# A nanobody against a Eubacteriales ribosomal-protein-alanine N-acetyltransferase

The starting design is a 122-residue nanobody (VHH) that sits with all three CDRs and part of its framework against the target, a ribosomal-protein-alanine N-acetyltransferase from Eubacteriales. Every structure and binding outcome here is a computed prediction, with no measurement behind it.

The target sequence, possibly a single domain of the protein: MRVYKDKKLTKVVCNNCGKNIKVNNSTIEEGVFFADYKWGYFSKKDGREDTFDLCEKCYDEITEKFLYKINTKNYTELL

The starting nanobody: QVQLQESGGGLVQAGGSLRLSCAASGTIGIISYEGWYRQAPGKERELVAGINRRGETDYADSVKGRFTISRDNAKNTVYLQMNSLKPEDTAVYYCAVDEIDYDDGSLLYEYWGQGTQVTVSS

Folding the sequences together gives this model.
């Protein structure tokens, strides 16, 4: 969840656990998963846009329960 | 509507312990998250520990295993037990709470305490 004052980002909160994500001078300074999705023509939610934030802990907890593992590529591996 | 009062700060030697308290008073609504934050001189304010409405806790890596957050709902009070204190824990400690709307779960208010000084001498 994101809060703005005078069009400046002031607060980011994990929608799942309520953890406040570090924000300094409108800059996010902590790992966070930001979802921003607009549902398309074939959806019952066509024209609806959903946004939410997850802290890294909640992202890991949620994605660990997936039946199929997320596809992961590490760019600093081997280098 | 909500007033937060921190207490339990002070001067302690390294390896010592302190217990901070954050007492909430006034008209208290639905609290979604309660956090302890700290700010050392010349540094940014950082989240130290938090507890959500489900009782789930989270900690900064620098304090894991040394600090424990807990809540007494009957007293509207949140505690931070700080053990094995180090000089780098020296800061002003603030409590903060997020109040949400009962009907839709949206954030209504963010409340902050005035802060309590913790000083850890070597």
């Amino acid at each position: 969840m994101r809060v703005y004052k005078d069009k400046k980002l002031t607060k980011v909160v994990c929608n799942n656990c309520g953890k406040n994500i570090k924000v300094n001078n409108s800059t996010i300074e902590e790992g966070v998963f930001f979802a921003d999705y607009k549902w398309g023509y074939f959806s019952k939610k066509d024209g609806r846009e959903d946004t939410f934030d997850l802290c890294e802990k909640c992202y890991d907890e949620i994605t660990e329960k997936f039946l199929y593992k997320i596809n992961t590529k590490n760019y600093t591996e081997l280098l | 509507q909500v007033q937060l009062q921190e207490s339990g700060g002070g001067l302690v030697q390294a390896g010592g312990s302190l217990r901070l308290s954050c007492a909430a008073s006034g008209t208290i609504g639905i609290i979604s998250y309660e956090g302890w934050y700290r700010q050392a001189p010349g540094k940014e304010r950082e989240l130290v520990a938090g507890i959500n409405r489900r009782g789930e806790t989270d900690y900064a890596d620098s304090v894991k295993g040394r600090f424990t957050i807990s809540r007494d709902n009957a007293k509207n009070t949140v505690y931070l037990q700080m053990n094995s204190l180090k000089p780098e824990d020296t800061a002003v400690y603030y409590c903060a709470v997020d109040e949400i709307d009962y009907d839709d779960g949206s954030l209504l208010y963010e409340y902050w305490g005035q802060g309590t000084q913790v000083t850890v001498s070597s």

Residues are numbered sequentially along each chain, not by an antibody scheme.

At the centre of the site is the target's Asn16 to Asn20 loop. The nanobody's Tyr33, in CDR1, lies against Gly18 and Lys19 of that loop. From CDR2, Asn52 and Arg54 hydrogen-bond to the loop's backbone at Cys17 and Asn16, while Asp58 forms a salt bridge with Lys19. In CDR3, Asp98 and Glu110 both pair with the target's Lys11, and Leu107 rests on that lysine and Met1. The framework adds Leu47 against target Lys19, and Glu44 against target Lys22 and Asn24.

## The central loop and the Lys11 strand

Trial 1 combines p.Thr57Gln in CDR2 with p.Leu107Phe and p.Glu110Ser in CDR3, and predicted affinity is essentially unchanged. The backbone hydrogen bond from position 57 to target Lys57 fades to a glancing contact. Phe107 adds target Val3 to the surface that leucine covers, and Ser110 hydrogen-bonds to target Lys11 in place of the salt bridge. Gains and losses may cancel. The starting sequence remains the working design, the best so far and the basis for the next trial.

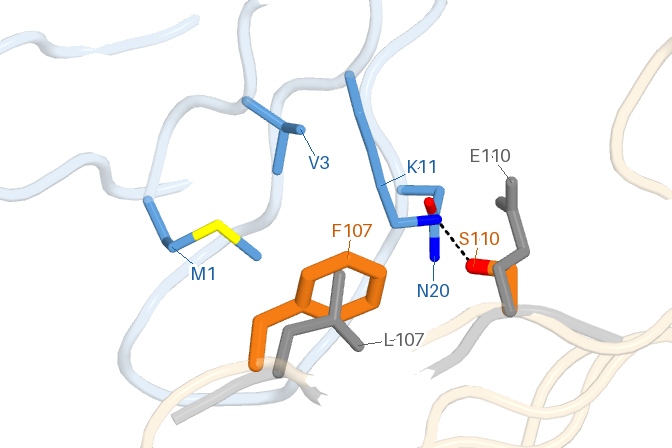
The replacements p.Leu107Phe and p.Glu110Ser beside target Met1, Val3, Lys11 and Asn20, with old side chains gray, new ones orange and target residues blue. Each close-up shows one of several predicted models, with close polar atoms joined by dashes; the description keeps to bonds found in a majority of the models.

Trial 2 makes the CDR3 replacement p.Asp98Trp, which gives much lower predicted affinity. Aspartate serves two target residues, with a salt bridge to Lys11 and a hydrogen bond to Asn20. The variant has no reliable modelled pose, but a bulky, uncharged indole is plausibly a poor fit for this polar spot. Asp98 stays.

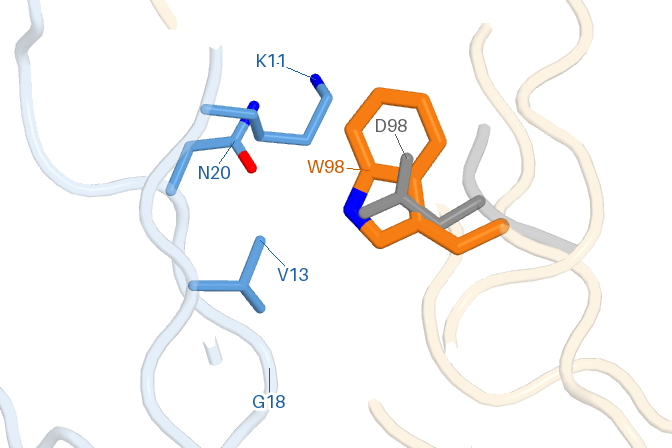
The site of p.Asp98Trp, with target Lys11, Val13, Gly18 and Asn20.

With p.Tyr33Glu in trial 3, predicted affinity is far lower. The replacement takes away the CDR1 ring that covers target Gly18 and Lys19, and the nanobody can no longer be placed with confidence. Glycine leaves the backbone open to a flat ring, and glutamate probably covers that surface less well, even with a lysine nearby to attract it. The tyrosine is kept.

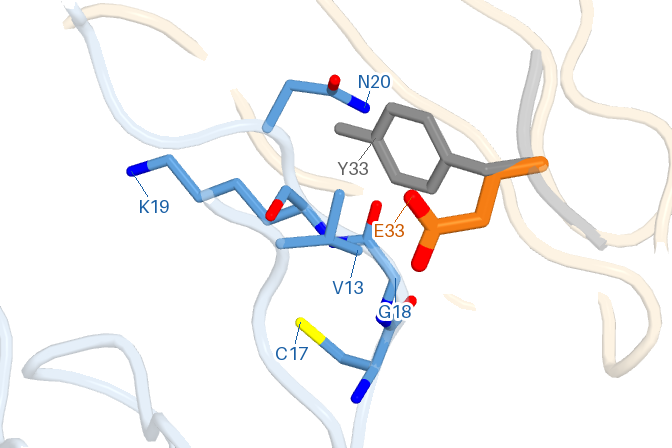
The p.Tyr33Glu variant laid onto the working design's pose, near target Val13 and Cys17 to Asn20.

Trial 4 changes CDR2 through p.Asn52Leu, p.Glu56Phe and p.Asp58Gly. Predicted affinity is much lower, and the set is dropped. Leucine cannot repeat the side-chain hydrogen bonding of Asn52, whose partner is the target's Cys17 backbone, and glycine has nothing to offer target Lys19. Glu56 only grazes Cys17 to begin with. No dependable pose emerges, and the blame cannot be divided among the three.

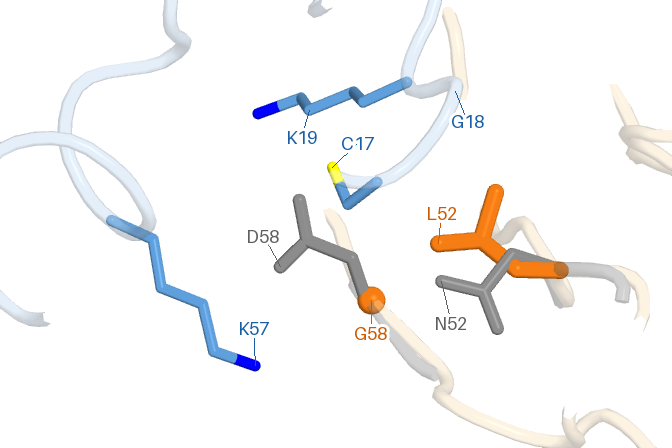
The replacements p.Asn52Leu and p.Asp58Gly overlaid on the working design's pose, with target Cys17, Gly18, Lys19 and Lys57.

In trial 5, p.Thr57Ser, p.Asp58Glu, p.Asp98Asn and p.Leu107Asn leave predicted affinity about level. Ser57 lets go of target Lys57, Glu58 lies against target Lys19 without a salt bridge, and Asn107 only brushes target Met1. Asn98 hydrogen-bonds to both of aspartate's partners, Lys11 and Asn20, suggesting that a small neutral polar group can serve here.

Elsewhere, the nanobody's Tyr37, Asn52 and Ile100 gain contacts with target Asn20, Cys17 and Met1 respectively, which may mask some losses, while its Glu44 leaves target Asn24. The working design stays as it is.

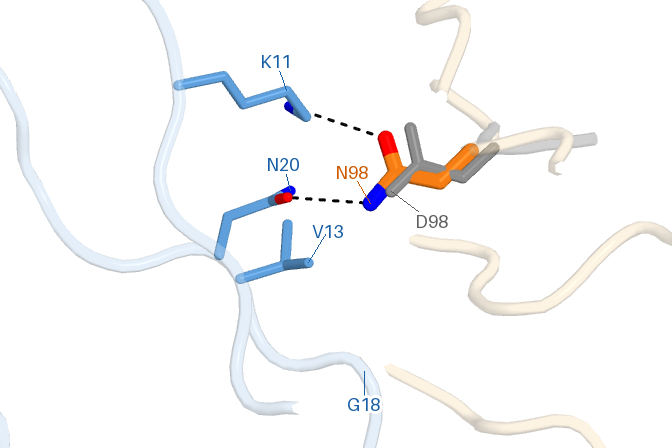
A view of p.Asp98Asn among target Lys11, Val13, Gly18 and Asn20.

Trial 6 spans all three CDRs with p.Gly29Ser, p.Arg54Lys, p.Asp101Asn and p.Glu110Asp, and the result is a far lower predicted affinity. Positions 29 and 101 have no lasting target contact beforehand. Lysine lacks the branched hydrogen-bonding group of Arg54, which meets the target's Asn16 backbone, and aspartate has less reach than Glu110 toward target Lys11. Either could matter, as could a change in loop shape, but there is no trustworthy pose to decide by. None is kept.

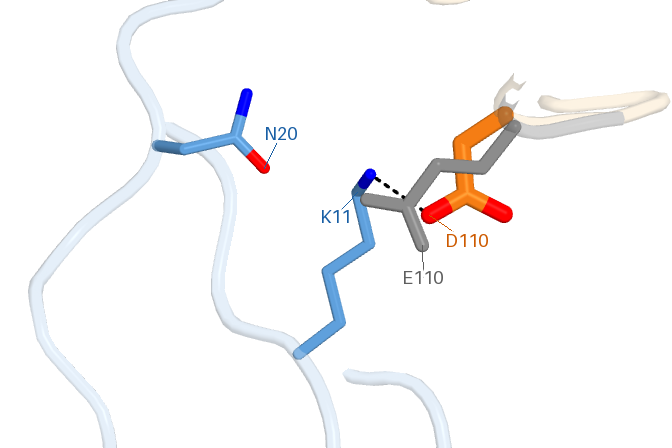
The replacement p.Glu110Asp next to target Lys11 and Asn20.

For trial 7, with p.Tyr33Gln, p.Asp58Lys and p.Asp98Pro, predicted affinity is again much lower. The ring over target Gly18 and Lys19 goes, the acid paired with Lys19 becomes a like charge, and proline cannot supply the polar bonds to target Lys11 and Asn20. Each is a plausible cause, though the variant's pose is too uncertain to say more. It is set aside.

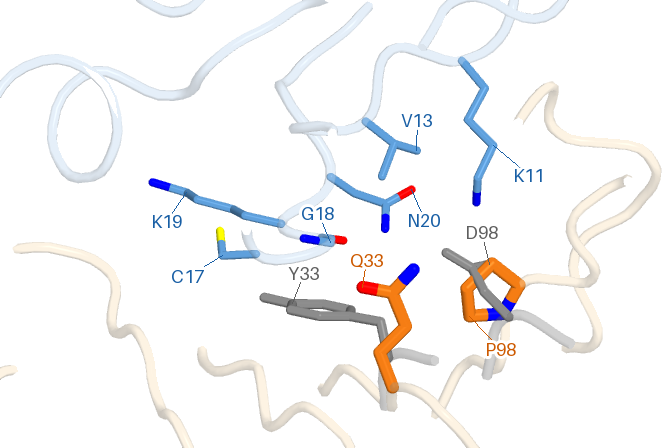
The replacements p.Tyr33Gln and p.Asp98Pro laid onto the working design's pose, with target Lys11, Val13 and Cys17 to Asn20.

## The Met1 edge and the CDR2 side

Trial 8 brings p.Ile30Arg in CDR1 together with p.Glu99Val, p.Ser106Thr and p.Leu107Lys in CDR3, and predicted affinity is higher. The replaced residues do little directly. Positions 30 and 99 have no stable target contact before or after, and Thr106 and Lys107 only skim target Met1, so the packing of Leu107 is lost.

The whole nanobody shifts, however. Its Arg54 and Glu56 now form salt bridges with Glu61 and Lys57 on the target's helix, and Tyr33 extends onto target Asn20, while framework Glu44 releases target Lys22 and Asn24. This new seating probably explains the gain, though no single replacement can claim it. All four enter the working design.

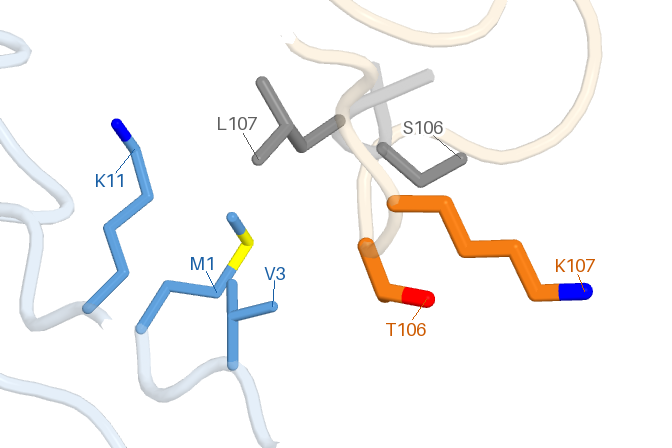
The replacements p.Leu107Lys and p.Ser106Thr, with target Met1, Val3 and Lys11.

Trial 9, p.Arg54Leu, lowers predicted affinity. Leucine settles against target Cys17 but gives up arginine's salt bridge to target Glu61. The nonpolar contact apparently does not repay the lost charge pair, so Arg54 is retained.

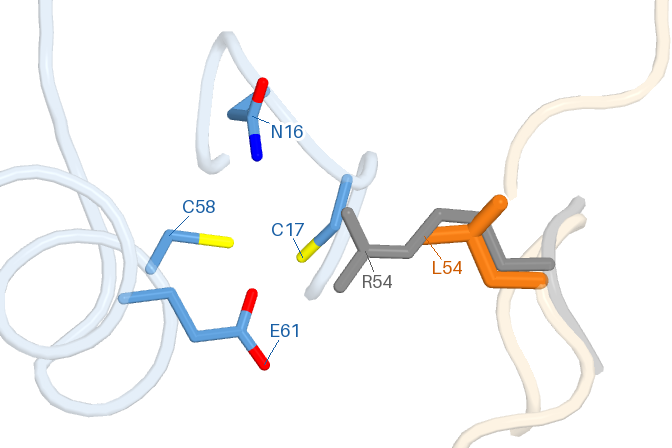
The site of p.Arg54Leu, with target Asn16, Cys17, Cys58 and Glu61.

Next door in CDR2, trial 10 tests p.Arg53Tyr, and predicted affinity comes out higher. Arginine hardly reaches target Cys17, whereas tyrosine lies against it and hydrogen-bonds to the backbone of target Asn16. A side chain that combines a ring with a polar tip seems well matched to this end of the loop. Tyr53 is carried forward.

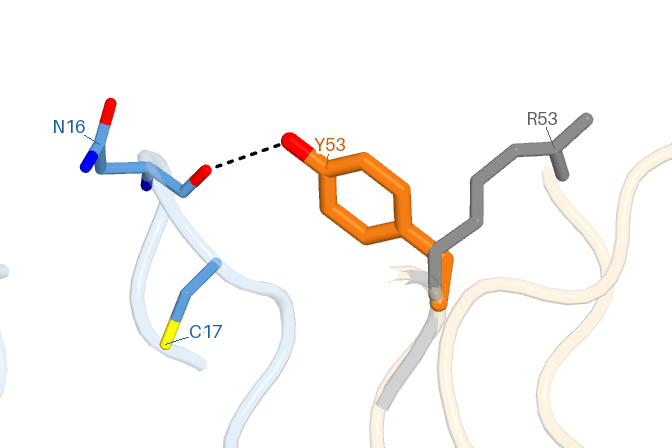
The replacement p.Arg53Tyr beside target Asn16 and Cys17.

## CDR3 and its surroundings

Trial 11 introduces p.Asp101Pro with no appreciable change in predicted affinity. Neither residue makes a sustained contact with the target. The nanobody's Leu108 picks up target Val13 without evident benefit, and the working design keeps Asp101.

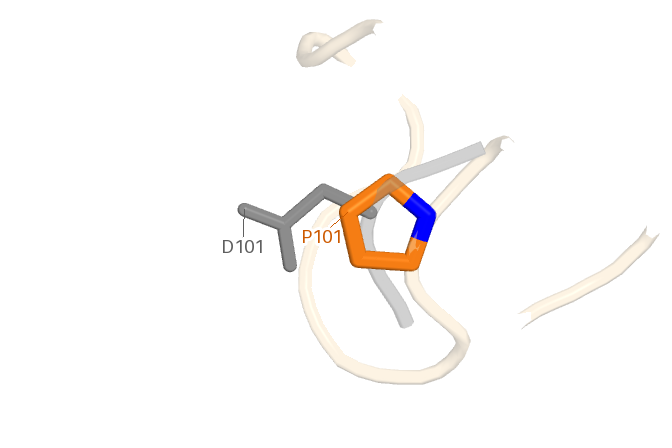
The replacement p.Asp101Pro, with no target residue near enough to be drawn.

Trial 12 groups p.Tyr33Ser, p.Asp98Ala, p.Thr106Ile and p.Leu108Tyr, and predicted affinity is far lower. Serine is too small to cover target Gly18 to Asn20 as tyrosine does, and alanine's side chain cannot bond to target Lys11 or Asn20. In the working design, Leu108 rests on target Met1 and Lys11, with Thr106 at the fringe of Met1. The variant has no credible pose and is discarded. Because two central contacts change too, it says little about positions 106 and 108.

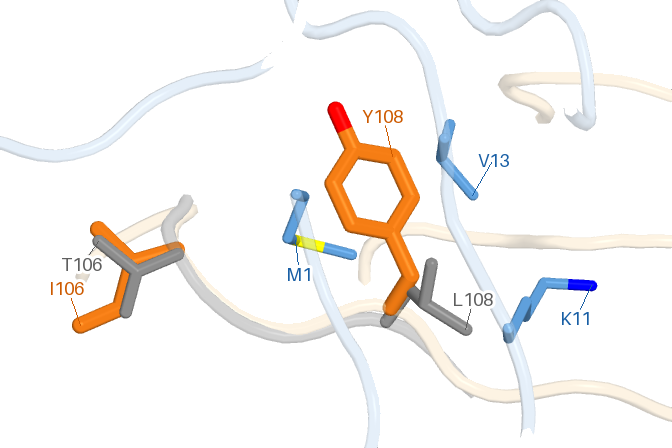
The replacements p.Leu108Tyr and p.Thr106Ile overlaid on the working design's pose, with target Met1, Lys11 and Val13.

## The target helix and the Gly18 surface

In trial 13, p.Glu56Asp in CDR2 plus p.Tyr102Glu and p.Gly105Pro in CDR3 yield higher predicted affinity. Glu56 pairs with target Lys57 but also lies near the like charge of target Glu61. The shorter Asp56 keeps the salt bridge without that close approach. Reduced repulsion is a reasonable explanation, although positions 102 and 105, which stay off the target, could act through the shape of CDR3. The working design takes all three.

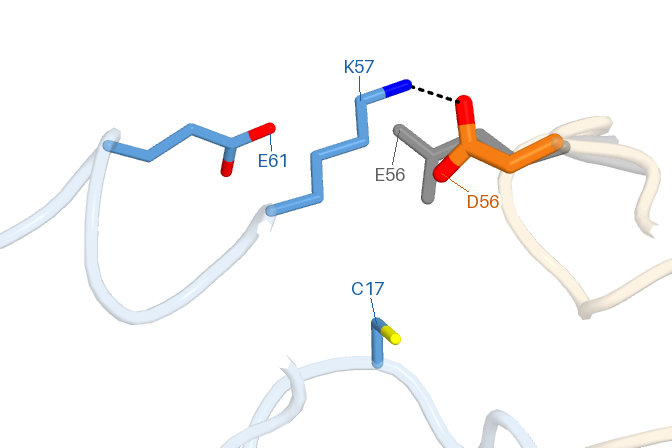
A view of p.Glu56Asp with target Cys17, Lys57 and Glu61.

After p.Tyr33Phe in trial 14, predicted affinity holds about steady. Phenylalanine covers the same target residues, Gly18, Lys19 and Asn20, which suggests that the ring matters more than the hydroxyl. The nanobody's Asp58 also comes near the like charge of target Glu30. Tyr33 remains in place.

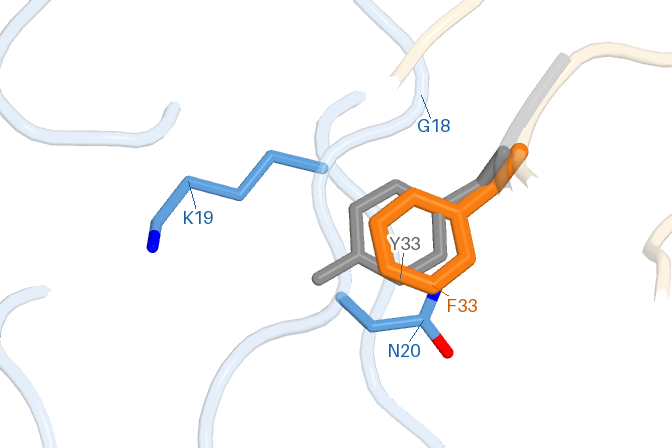
The replacement p.Tyr33Phe against target Gly18, Lys19 and Asn20.

Trial 15 makes p.Asp56Ser, and predicted affinity is much lower. Serine keeps only a faint contact with target Lys57 where aspartate has a salt bridge. Its CDR2 neighbours suffer too: Tyr53 loses its hydrogen bond to target Asn16, and Arg54 its bridge to target Glu61. Arg54 does escape the like charge of Lys57, and the nanobody's Glu44 and Leu108 gain contacts with target Asn24 and Val13, but these do not compensate. Asp56 appears to hold this stretch of CDR2 in position, and it stays.

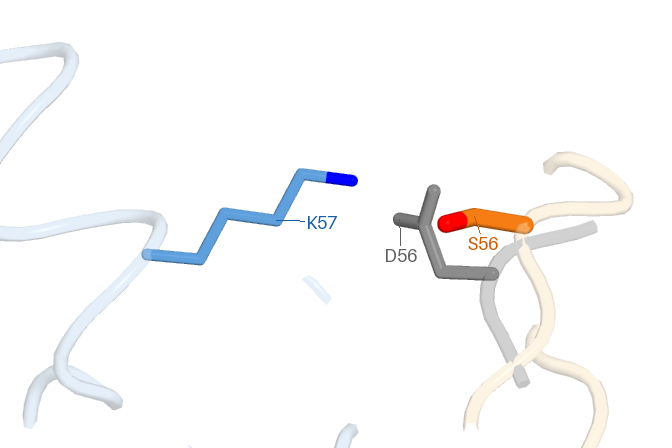
The replacement p.Asp56Ser beside target Lys57.

Trial 16 applies p.Tyr33Glu to the current working design, and predicted affinity is lower. The drop is smaller than in trial 3, and here glutamate lies along target Gly18 to Asn20, hydrogen-bonding to both the backbone and side chain of Asn20. Those bonds may not repay the cost of drawing a charge out of water and losing the ring. The nanobody's Asp58 nears target Glu30, but it does so with Phe33 as well, so that alone is unlikely to be the cause. The replacement is not adopted.

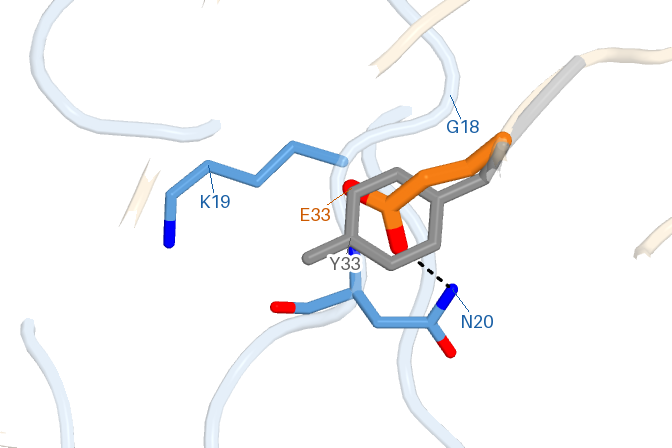
The replacement p.Tyr33Glu with target Gly18, Lys19 and Asn20.

## The interface as a whole

The best design overall is the one from trial 13, with far higher predicted affinity than the start and a confidently modelled interface. It carries p.Ile30Arg, p.Arg53Tyr, p.Glu56Asp, p.Glu99Val, p.Tyr102Glu, p.Gly105Pro, p.Ser106Thr and p.Leu107Lys.

Its sequence: QVQLQESGGGLVQAGGSLRLSCAASGTIGRISYEGWYRQAPGKERELVAGINYRGDTDYADSVKGRFTISRDNAKNTVYLQMNSLKPEDTAVYYCAVDVIDEDDPTKLYEYWGQGTQVTVSS

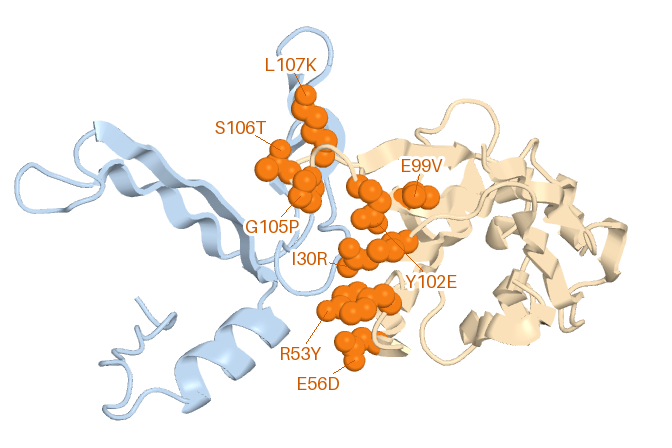
The whole final complex, with the target pale blue, the nanobody pale orange and side chains that differ from the start as orange spheres.

On the target's central loop, the predictions favor an aromatic ring at nanobody position 33, either tyrosine or phenylalanine, and a tyrosine at 53 against Cys17. The nanobody's Asn52 and Asp58 complete that patch by bonding to the Cys17 backbone and Lys19, although neither is tested alone.

At the target's helix, they favor complementary charges in CDR2: arginine at 54 for Glu61, and an acid at 56 for Lys57, probably best the shorter aspartate. Around target Lys11, they favor a small polar residue at 98 that also reaches Asn20, supported in the best design by Leu108 packing and a Glu110 salt bridge.

The single replacements that the predictions argue against are glutamate at 33, leucine at 54, serine at 56 and tryptophan at 98. Stripping several central contacts at once also fares poorly. Extra hydrogen bonds or packing do not by themselves raise predicted affinity when they cost the ring at 33 or a charge pair with the helix.